# Reading the interface between a nanobody and a CinA domain

The target is a bacterial CinA C-terminal domain-containing protein, and the sequence used here may represent just one domain of it. The site combines strands with neighbouring helices and loops, and it presents both acidic and basic side chains.

Target sequence: MVKSGTLDVPPELLDRYGAVSEEVVSAMAEGVQRQFAVAAALAITGIAGPGGGTPEKPVGTVWLAARFGAETRALKRMFPGDRGEIRARSAQAALDLLRRLLANVP

The binder is a nanobody (VHH) of 113 residues.

Starting design: QVQLQESGGGLVQPGGSLRLSCAASGTLSTVGRVGWYRQAPGKERELVASIRNPNTYVFAESVEGRFTISRDNVKNTLYLQMNSLKPEDTAMYYCRDSERNSWGQGTQVTVSS

Predicted complex (target, then binder):
């Protein structure tokens, strides 16, 4: 994961909050928008497993962010299933969050 | 030091709506996080919704799609619009300005038939 160098995620955020956090996922979406000069971006960070979980952030913990214009929305989800299922559900949820942001609905 | 005062709580039936207000005695933070937290009896205080300035909106999964958060910088007031309320939303709701480490005294929301 090249979160700090490629997307300009401040190393302080990674150190303070960890890679799976609102602060990092929001910074990732902002970095994608800025680096690629696009109007809309999304980002996902999470623990798809089978390892890497903790009691505070178990396998299935996923943070999502969507950014359009100057607005970012972030959401935490807990997804069941194996690594493939978690990754697929995360992608679907992130696209839905972006869709709702673009449509200016909750 | 900024003082925060919540209002708008009350008793409401499931499916109903409430709008909470948090009036600040001075300027709400424009560089940190301002938000709403709640604490149900016997539970830990949890994030409901926050704005990480200027325009990052964060929601708890349990309220996503039902609640919205907004602020009025002229009135220095933070709002929480709560729709489709459920009994599980029953809690004391607190406003917080994280930059100033300020909390309000809370306003009670009770969702009951």
């Amino acid at each position: 994961m090249v979160k700090s160098g490629t997307l300009d995620v401040p190393p302080e955020l990674l150190d303070r909050y960890g890679a799976v956090s609102e602060e990092v996922v929001s910074a990732m979406a902002e970095g994608v928008q800025r680096q690629f000069a696009v109007a809309a971006a999304l980002a996902i960070t999470g623990i798809a497993g089978p390892g890497g979980g903790t009691p505070e952030k178990p396998v299935g913990t996923v943070w999502l962010a969507a950014r359009f214009g100057a607005e970012t929305r972030a959401l935490k989800r807990m997804f069941p299933g194996d690594r493939g299922e978690i990754r697929a559900r995360s992608a679907q949820a992130a696209l839905d969050l972006l869709r709702r942001l673009l449509a200016n609905v909750p | 030091q900024v003082q925060l005062q919540e209002s708008g709580g009350g008793l409401v039936q499931p499916g109903g709506s409430l709008r909470l207000s948090c009036a600040a005695s001075g300027t709400l933070s424009t560089v940190g996080r301002v938000g709403w937290y709640r604490q149900a009896p016997g539970k830990e205080r949890e994030l409901v919704a926050s704005i990480r300035n200027p325009n990052t909106y964060v929601f708890a999964e349990s309220v996503e799609g039902r609640f919205t958060i907004s602020r009025d910088n002229v009135k220095n007031t933070l709002y929480l619009q709560m729709n489709s309320l459920k009994p599980e939303d029953t809690a004391m709701y607190y406003c917080r300005d994280s930059e100033r480490n300020s909390w309000g005294q809370g306003t009670q929301v009770t969702v009951s038939s």

Residues are numbered sequentially along each chain, not by an antibody convention. All structures and binding outcomes here are computed predictions, with no measured affinities behind them.

In the starting model, the binder's CDR2 lies along the target strand that runs from Glu71 to Met78. Binder Asn55, Tyr57 and Phe59 pair their backbones with target Thr72 and Ala74, while binder Val58 packs against target Glu22 and Trp63. On one flank, binder Arg33 and Arg52 meet the acidic helix bearing target Glu22 and Glu23. On the other, framework residues Glu61 and Glu64 form salt bridges with target Arg77 and Arg100, respectively.

Each mutant is made from the running best, initially the starting design, and is compared with it.

## 1. Histidine in place of Phe59

The mutant with histidine in place of Phe59, set against the running best, is predicted to be a much weaker binder. This CDR2 phenylalanine hydrogen-bonds through its backbone to target Ala74. Histidine offers the same backbone atoms, yet the mutant has no reliable docked position, so the contacts do not explain the loss. Phe59 stays.

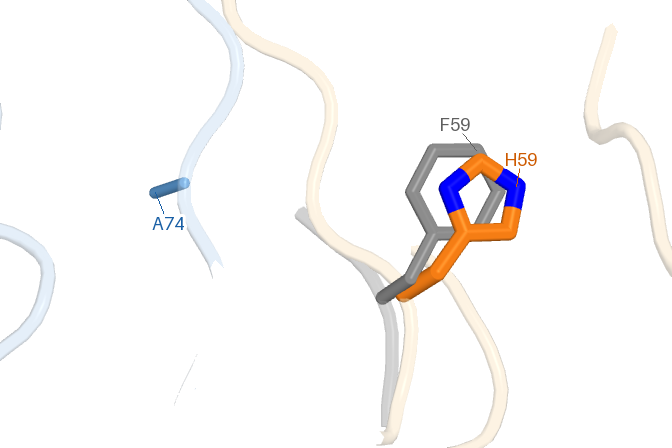
Histidine in place of binder Phe59 near target Ala74, with the old side chain gray, the new one orange and target residues blue. Throughout, dashed lines are the polar contacts of just the one model drawn; a bond that most other predictions lack is treated as absent in the text.

## 2. Leucine in place of Arg52

The mutant with leucine in place of Arg52 shows far poorer predicted binding. Arg52, in CDR2, forms a salt bridge with target Glu22, and with leucine the model cannot place the binder convincingly. A short hydrocarbon side chain offers nothing to a carboxylate, which probably accounts for the result. The arginine is retained.

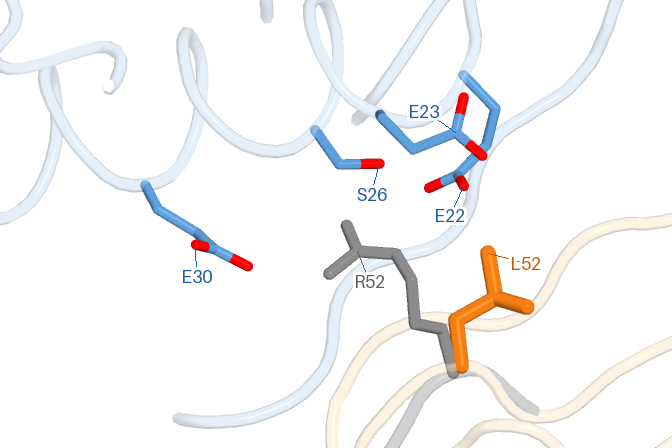
Leucine in place of Arg52, laid onto the earlier design's pose, with target Glu22, Glu23, Ser26 and Glu30.

## 3. Glycine in place of Asn55

With glycine in place of Asn55, much of the predicted affinity is lost. The CDR2 asparagine hydrogen-bonds to the backbone of target Ala70 and pairs its own backbone with target Thr72. The mutant finds no dependable binding mode. Glycine removes the amide and adds flexibility, and either change might unsettle this end of the pairing. Asn55 stays.

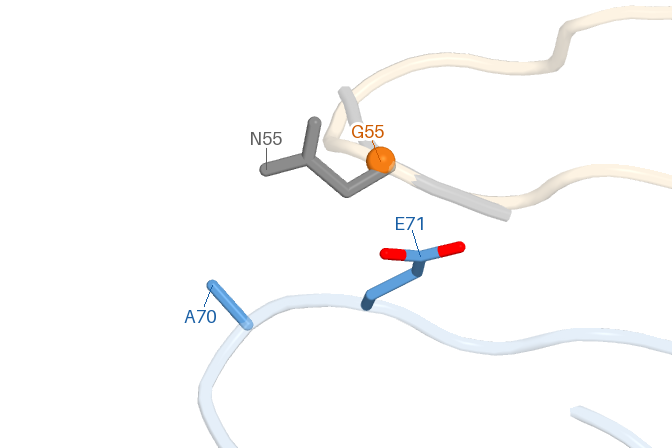
Glycine in place of Asn55, beside target Ala70 and Glu71.

## 4. Tyrosine in place of Arg52

Tyrosine in place of Arg52 is predicted to make the nanobody bind far worse, and no well-defined complex emerges. Tyrosine is long and can donate a hydrogen bond, but it cannot reproduce the salt bridge to target Glu22. Reach without charge seems insufficient, and the replacement is dropped.

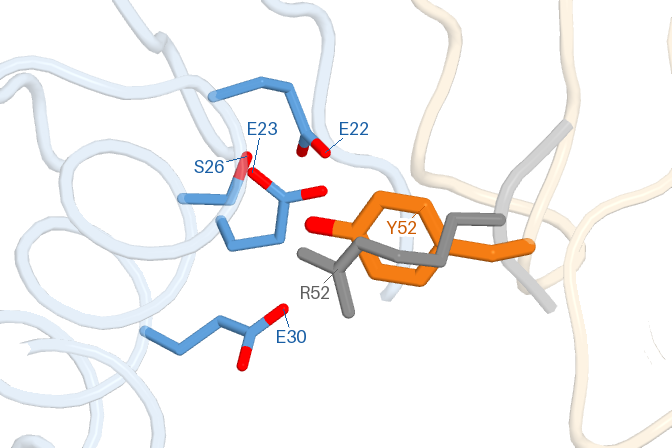
Tyrosine in place of Arg52, superimposed on the earlier design's pose, with target Glu22, Glu23, Ser26 and Glu30.

## 5. Asparagine in place of Arg52

For the mutant with asparagine in place of Arg52, predicted binding deteriorates sharply. The salt bridge to target Glu22 gives way to an uncertain placement of the whole binder. Asparagine is polar but short and neutral, so polarity alone does not appear to satisfy this acidic patch. The running best is unchanged.

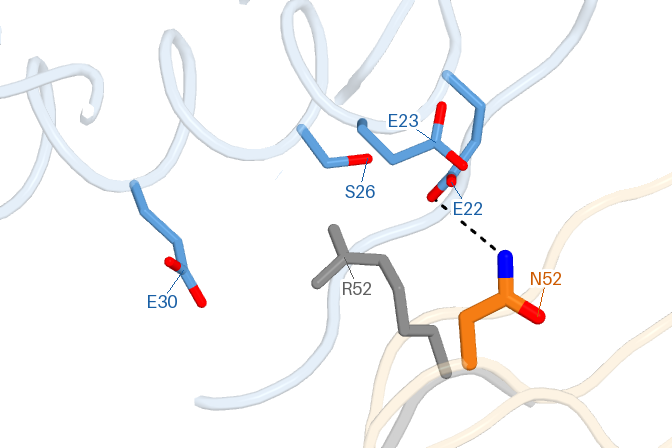
Asparagine in place of Arg52, facing target Glu22, Glu23, Ser26 and Glu30.

## 6. Phenylalanine in place of Asn55

With phenylalanine in place of Asn55, predicted binding falls far below that of the running best. The mutant has no trustworthy orientation in which to look for the former bonds to target Ala70 and Thr72. Since both removing and enlarging the side chain do harm, the position may require asparagine's compact, polar shape. Asn55 is kept.

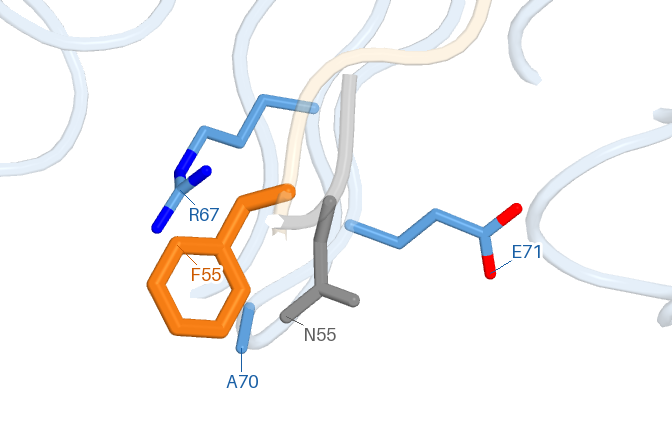
Phenylalanine in place of Asn55, near target Arg67, Ala70 and Glu71.

## 7. Isoleucine in place of Thr56

The mutant with isoleucine in place of Thr56, set against the running best, is predicted to be a much stronger binder. Threonine at this CDR2 position packs against target Thr72, and isoleucine keeps that contact while also reaching Ser26 on the target helix. Elsewhere, binder Arg52 now packs against target Glu23, binder Val58 meets target Ala74, and binder Glu61 hydrogen-bonds to the backbone of target Met78.

Both residues are β-branched, a shape that suits a strand, but isoleucine is larger and nonpolar. It plausibly fills the space between helix and strand more fully and seats the whole binder better. This mutant becomes the running best.

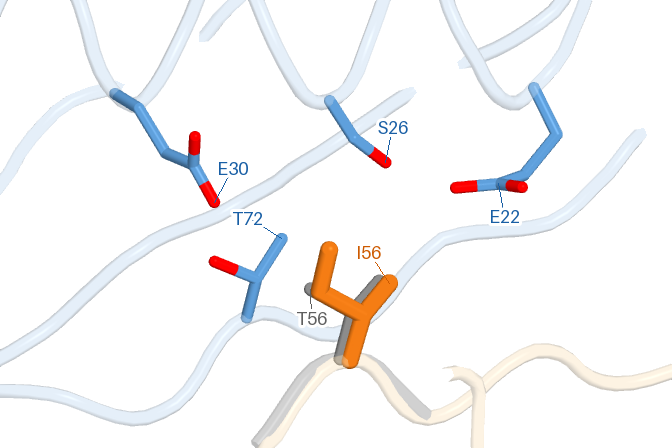
Isoleucine in place of Thr56, among target Glu22, Ser26, Glu30 and Thr72.

## 8. Histidine in place of Tyr57

The mutant with histidine in place of Tyr57 shows poorer predicted binding. Tyr57, in CDR2, packs against target Glu71 while its backbone pairs with target Thr72 and Ala74. Histidine preserves the pairing but loses the packing, perhaps because its smaller ring covers less of the target's surface. Tyr57 stays.

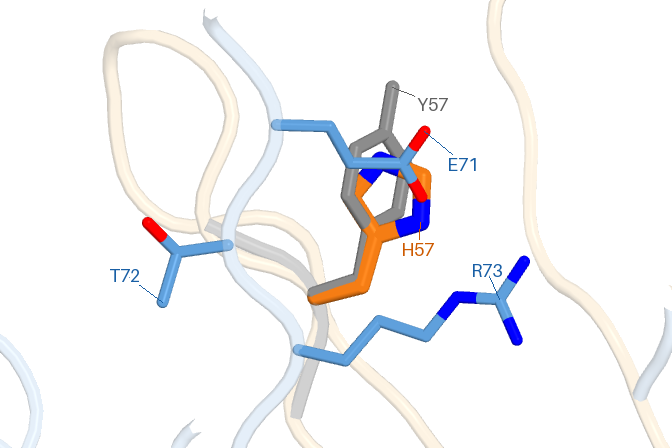
Histidine in place of Tyr57, opposite target Glu71, Thr72 and Arg73.

## 9. Aspartate in place of Tyr57

With aspartate in place of Tyr57, predicted affinity drops steeply, and the binder can no longer be docked with confidence. Aspartate removes the ring that lies against target Glu71 and would bring a negative charge near that glutamate. It is also a poor strand former, which may weaken the backbone pairing. The replacement is discarded.

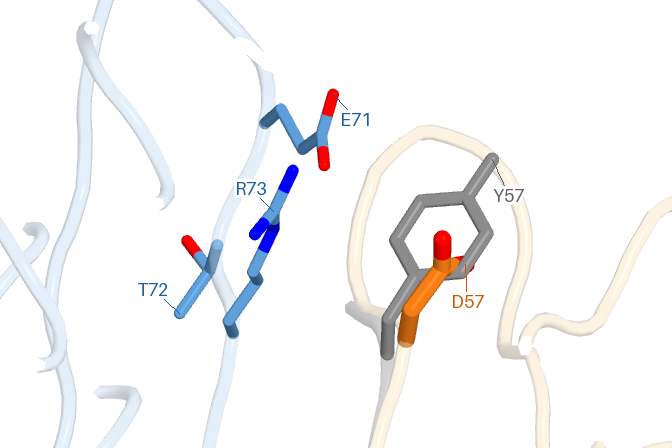
Aspartate in place of Tyr57, laid onto the earlier design's pose, with target Glu71, Thr72 and Arg73.

## 10. Lysine in place of Arg33

Lysine in place of Arg33 is predicted to make the nanobody bind worse. The CDR1 arginine forms salt bridges with target Glu22 and Glu23, whereas lysine holds no persistent contact. The contacts that binder Arg52, Val58 and Glu61 gained in mutant 7 also disappear. Charge is conserved, so arginine's reach and broad guanidinium group probably matter. Arg33 is retained.

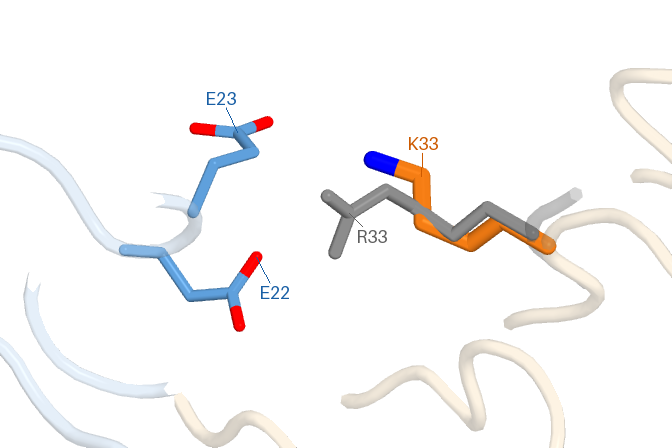
Lysine in place of Arg33, near target Glu22 and Glu23.

## 11. Leucine in place of Tyr57

For the mutant with leucine in place of Tyr57, binding is expected to deteriorate. Leucine keeps both the packing on target Glu71 and the backbone pairing, so the local contacts do not explain the decline. However, binder Arg52, Val58 and Glu61 lose their contacts with target Glu23, Ala74 and Met78, respectively, which suggests a less snug fit overall. Tyr57 stays.

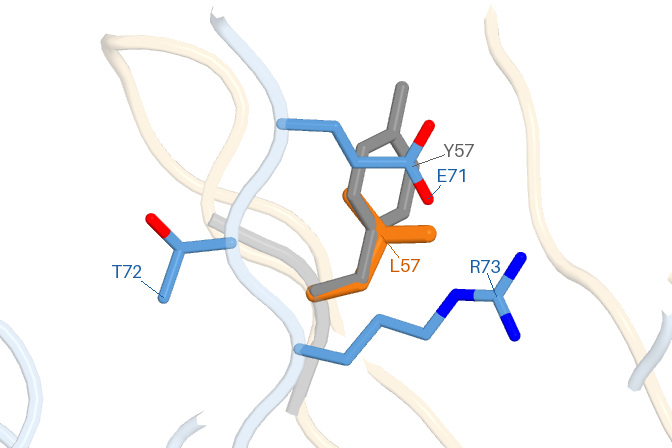
Leucine in place of Tyr57, alongside target Glu71, Thr72 and Arg73.

## 12. Serine in place of Phe59

With serine in place of Phe59, predicted binding improves relative to the running best. The backbone hydrogen bond to target Ala74 persists, and the changes occur in the framework. Binder Glu64 now packs against target Arg100, although it also approaches the like-charged target Asp96, and binder Thr68 leaves target Pro106.

A small side chain may let this part of the binder settle differently. Size cannot be the whole explanation, since histidine fares much worse than the larger phenylalanine in mutant 1. Ser59 joins Ile56 in the running best.

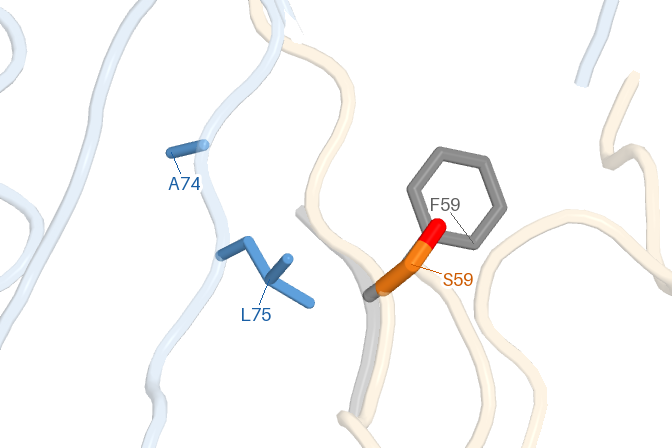
Serine in place of Phe59, next to target Ala74 and Leu75.

## 13. Histidine in place of Arg52

The mutant with histidine in place of Arg52, set against the running best, is predicted to be a far weaker binder. Where arginine forms a salt bridge with target Glu22, histidine only grazes that residue. It is shorter and mostly uncharged at neutral pH, which likely makes it a poor partner for the carboxylate. Arg52 is kept.

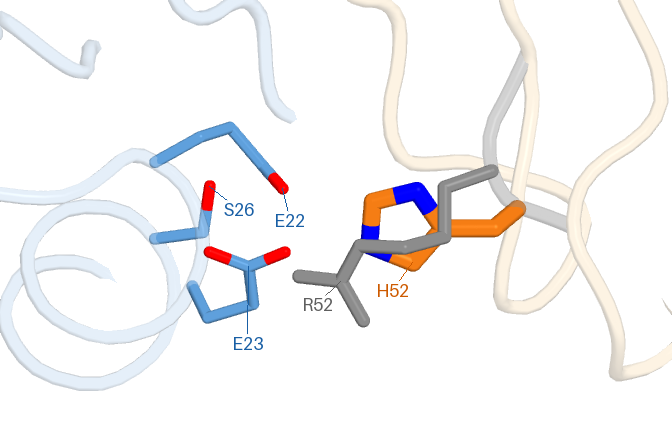
Histidine in place of Arg52, facing target Glu22, Glu23 and Ser26.

## 14. Leucine in place of Arg52, on the current background

The mutant with leucine in place of Arg52, now also carrying Ile56 and Ser59, shows much poorer predicted binding. As in mutant 2, no credible complex forms. The gains elsewhere apparently cannot make up for the missing salt bridge to target Glu22, and the arginine remains.

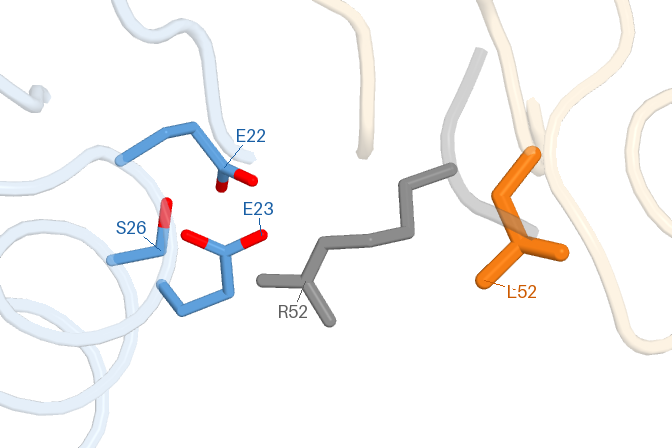
Leucine in place of Arg52, superimposed on the earlier design's pose, with target Glu22, Glu23 and Ser26.

## 15. Tyrosine in place of Asn55

With tyrosine in place of Asn55, a large share of the predicted affinity is lost, and the binding mode becomes uncertain. In the running best, Asn55 pairs its backbone with target Thr72 but no longer bonds to Ala70, so that bond cannot explain the preference. As with phenylalanine, a bulky ring may disturb the local backbone shape. Asn55 stays.

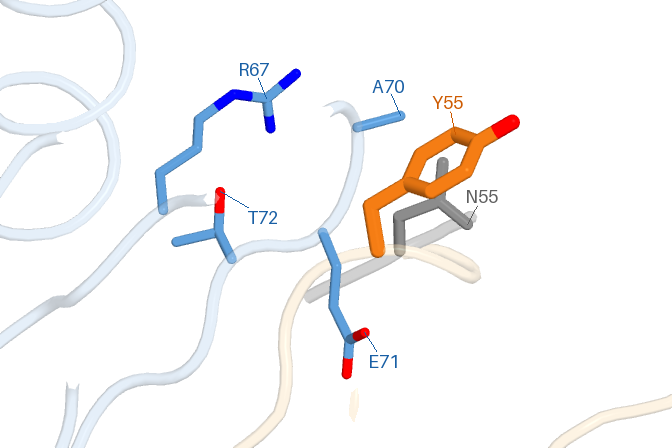
Tyrosine in place of Asn55, near target Arg67, Ala70, Glu71 and Thr72.

## 16. Lysine in place of Ile56

Lysine in place of Ile56 is predicted to make the nanobody bind much worse. Isoleucine packs against target Ser26 and Thr72, while the lysine mutant has no convincing fit on the target. Despite the glutamates nearby, this space seems to suit a compact, branched side chain better than a long, charged one. Ile56 is retained.

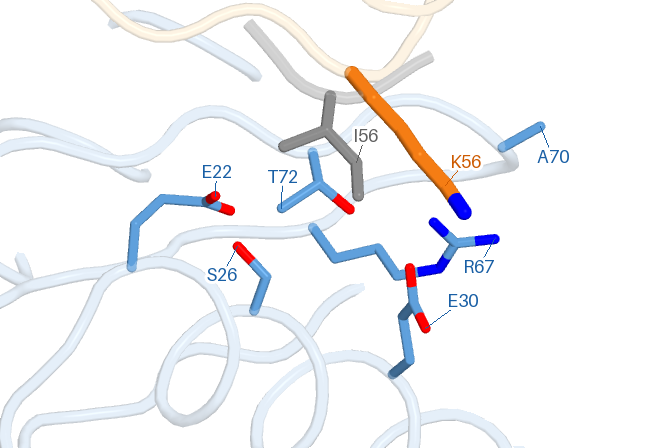
Lysine in place of Ile56, laid onto the earlier design's pose, with target Glu22, Ser26, Glu30, Arg67, Ala70 and Thr72.

## 17. Leucine in place of Tyr57, on the current background

For the mutant with leucine in place of Tyr57, now alongside Ser59, binding is again expected to deteriorate. The backbone pairing survives, but this time the packing on target Glu71 is lost, as is the bond from binder Glu61 to target Met78. Leucine seems a less dependable cover for this strand than the broad tyrosine ring, which stays.

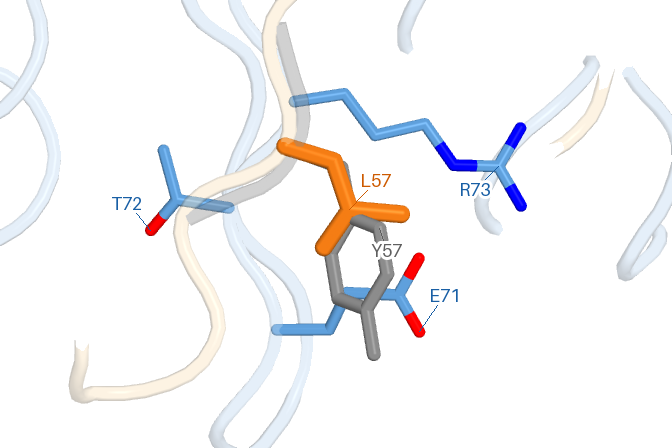
Leucine in place of Tyr57 in the Ser59 design, with target Glu71, Thr72 and Arg73.

## 18. Glutamine in place of Ser59

With glutamine in place of Ser59, predicted binding declines relative to the running best. The backbone hydrogen bond to target Ala74 is unchanged, so the contacts offer no explanation. The longer side chain may simply be harder to accommodate than serine. Ser59 is kept.

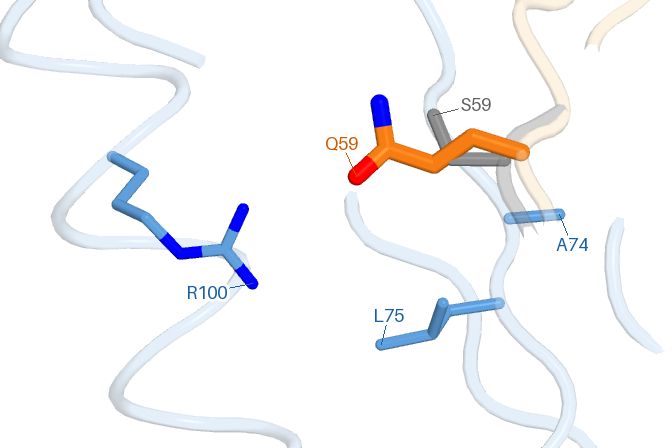
Glutamine in place of Ser59, near target Ala74, Leu75 and Arg100.

## 19. Asparagine in place of Arg33

The mutant with asparagine in place of Arg33, set against the running best, is predicted to be a much weaker binder. The salt bridges to target Glu22 and Glu23 vanish with no lasting contact to replace them, and binder Glu61 loses its bond to target Met78. Asparagine lacks both arginine's reach and its charge, which may explain why the drop is larger than with lysine. Arg33 stays.

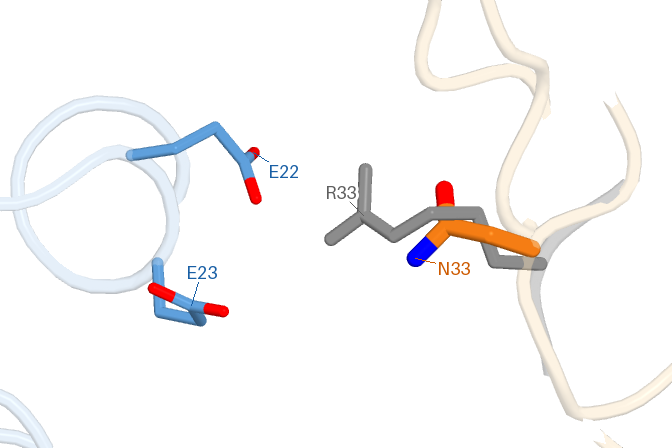
Asparagine in place of Arg33, opposite target Glu22 and Glu23.

## The best design

The best design overall is mutant 12, with isoleucine in place of Thr56 and serine in place of Phe59. It is predicted to bind far better than the starting design, although its modelled interface is only moderately certain.

Final design: QVQLQESGGGLVQPGGSLRLSCAASGTLSTVGRVGWYRQAPGKERELVASIRNPNIYVSAESVEGRFTISRDNVKNTLYLQMNSLKPEDTAMYYCRDSERNSWGQGTQVTVSS

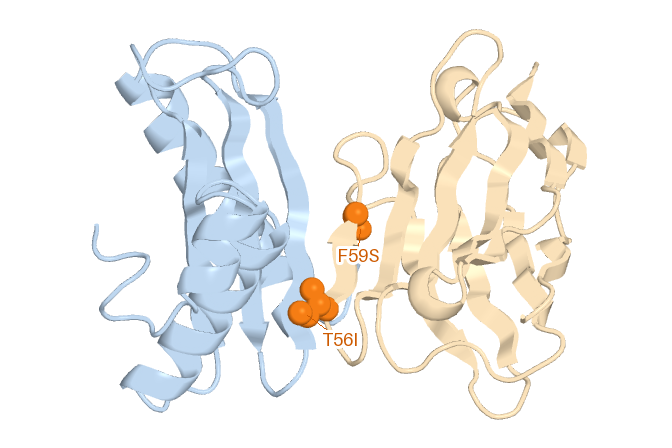
The whole final complex, with the target pale blue, the binder pale orange and the side chains that differ from the start as orange spheres.

## What the target wants from a binder

The predictions favor a CDR2 whose backbone pairs with target Thr72 and Ala74, carrying particular side chains. These are asparagine at binder position 55, a branched nonpolar isoleucine at 56 against target Ser26 and Thr72, a broad tyrosine ring at 57 over target Glu71, and a small serine at 59. They also favor arginine at both binder positions 33 and 52, facing the acidic helix at target Glu22 and Glu23.

Binder Val58 adds packing on target Glu22, Trp63 and Ala74, while binder Glu61 and Glu64 engage the basic patch at target Arg77 and Arg100. These positions are not varied here, so their preferences are untested.

The predictions argue against shortening or neutralizing either arginine, even by using lysine at 33. They likewise disfavor glycine or aromatic rings at 55, lysine at 56, smaller side chains at 57 (especially aspartate), and histidine or glutamine at 59. Even where the backbone pairing survives, predicted binding depends on the side chains that accompany it.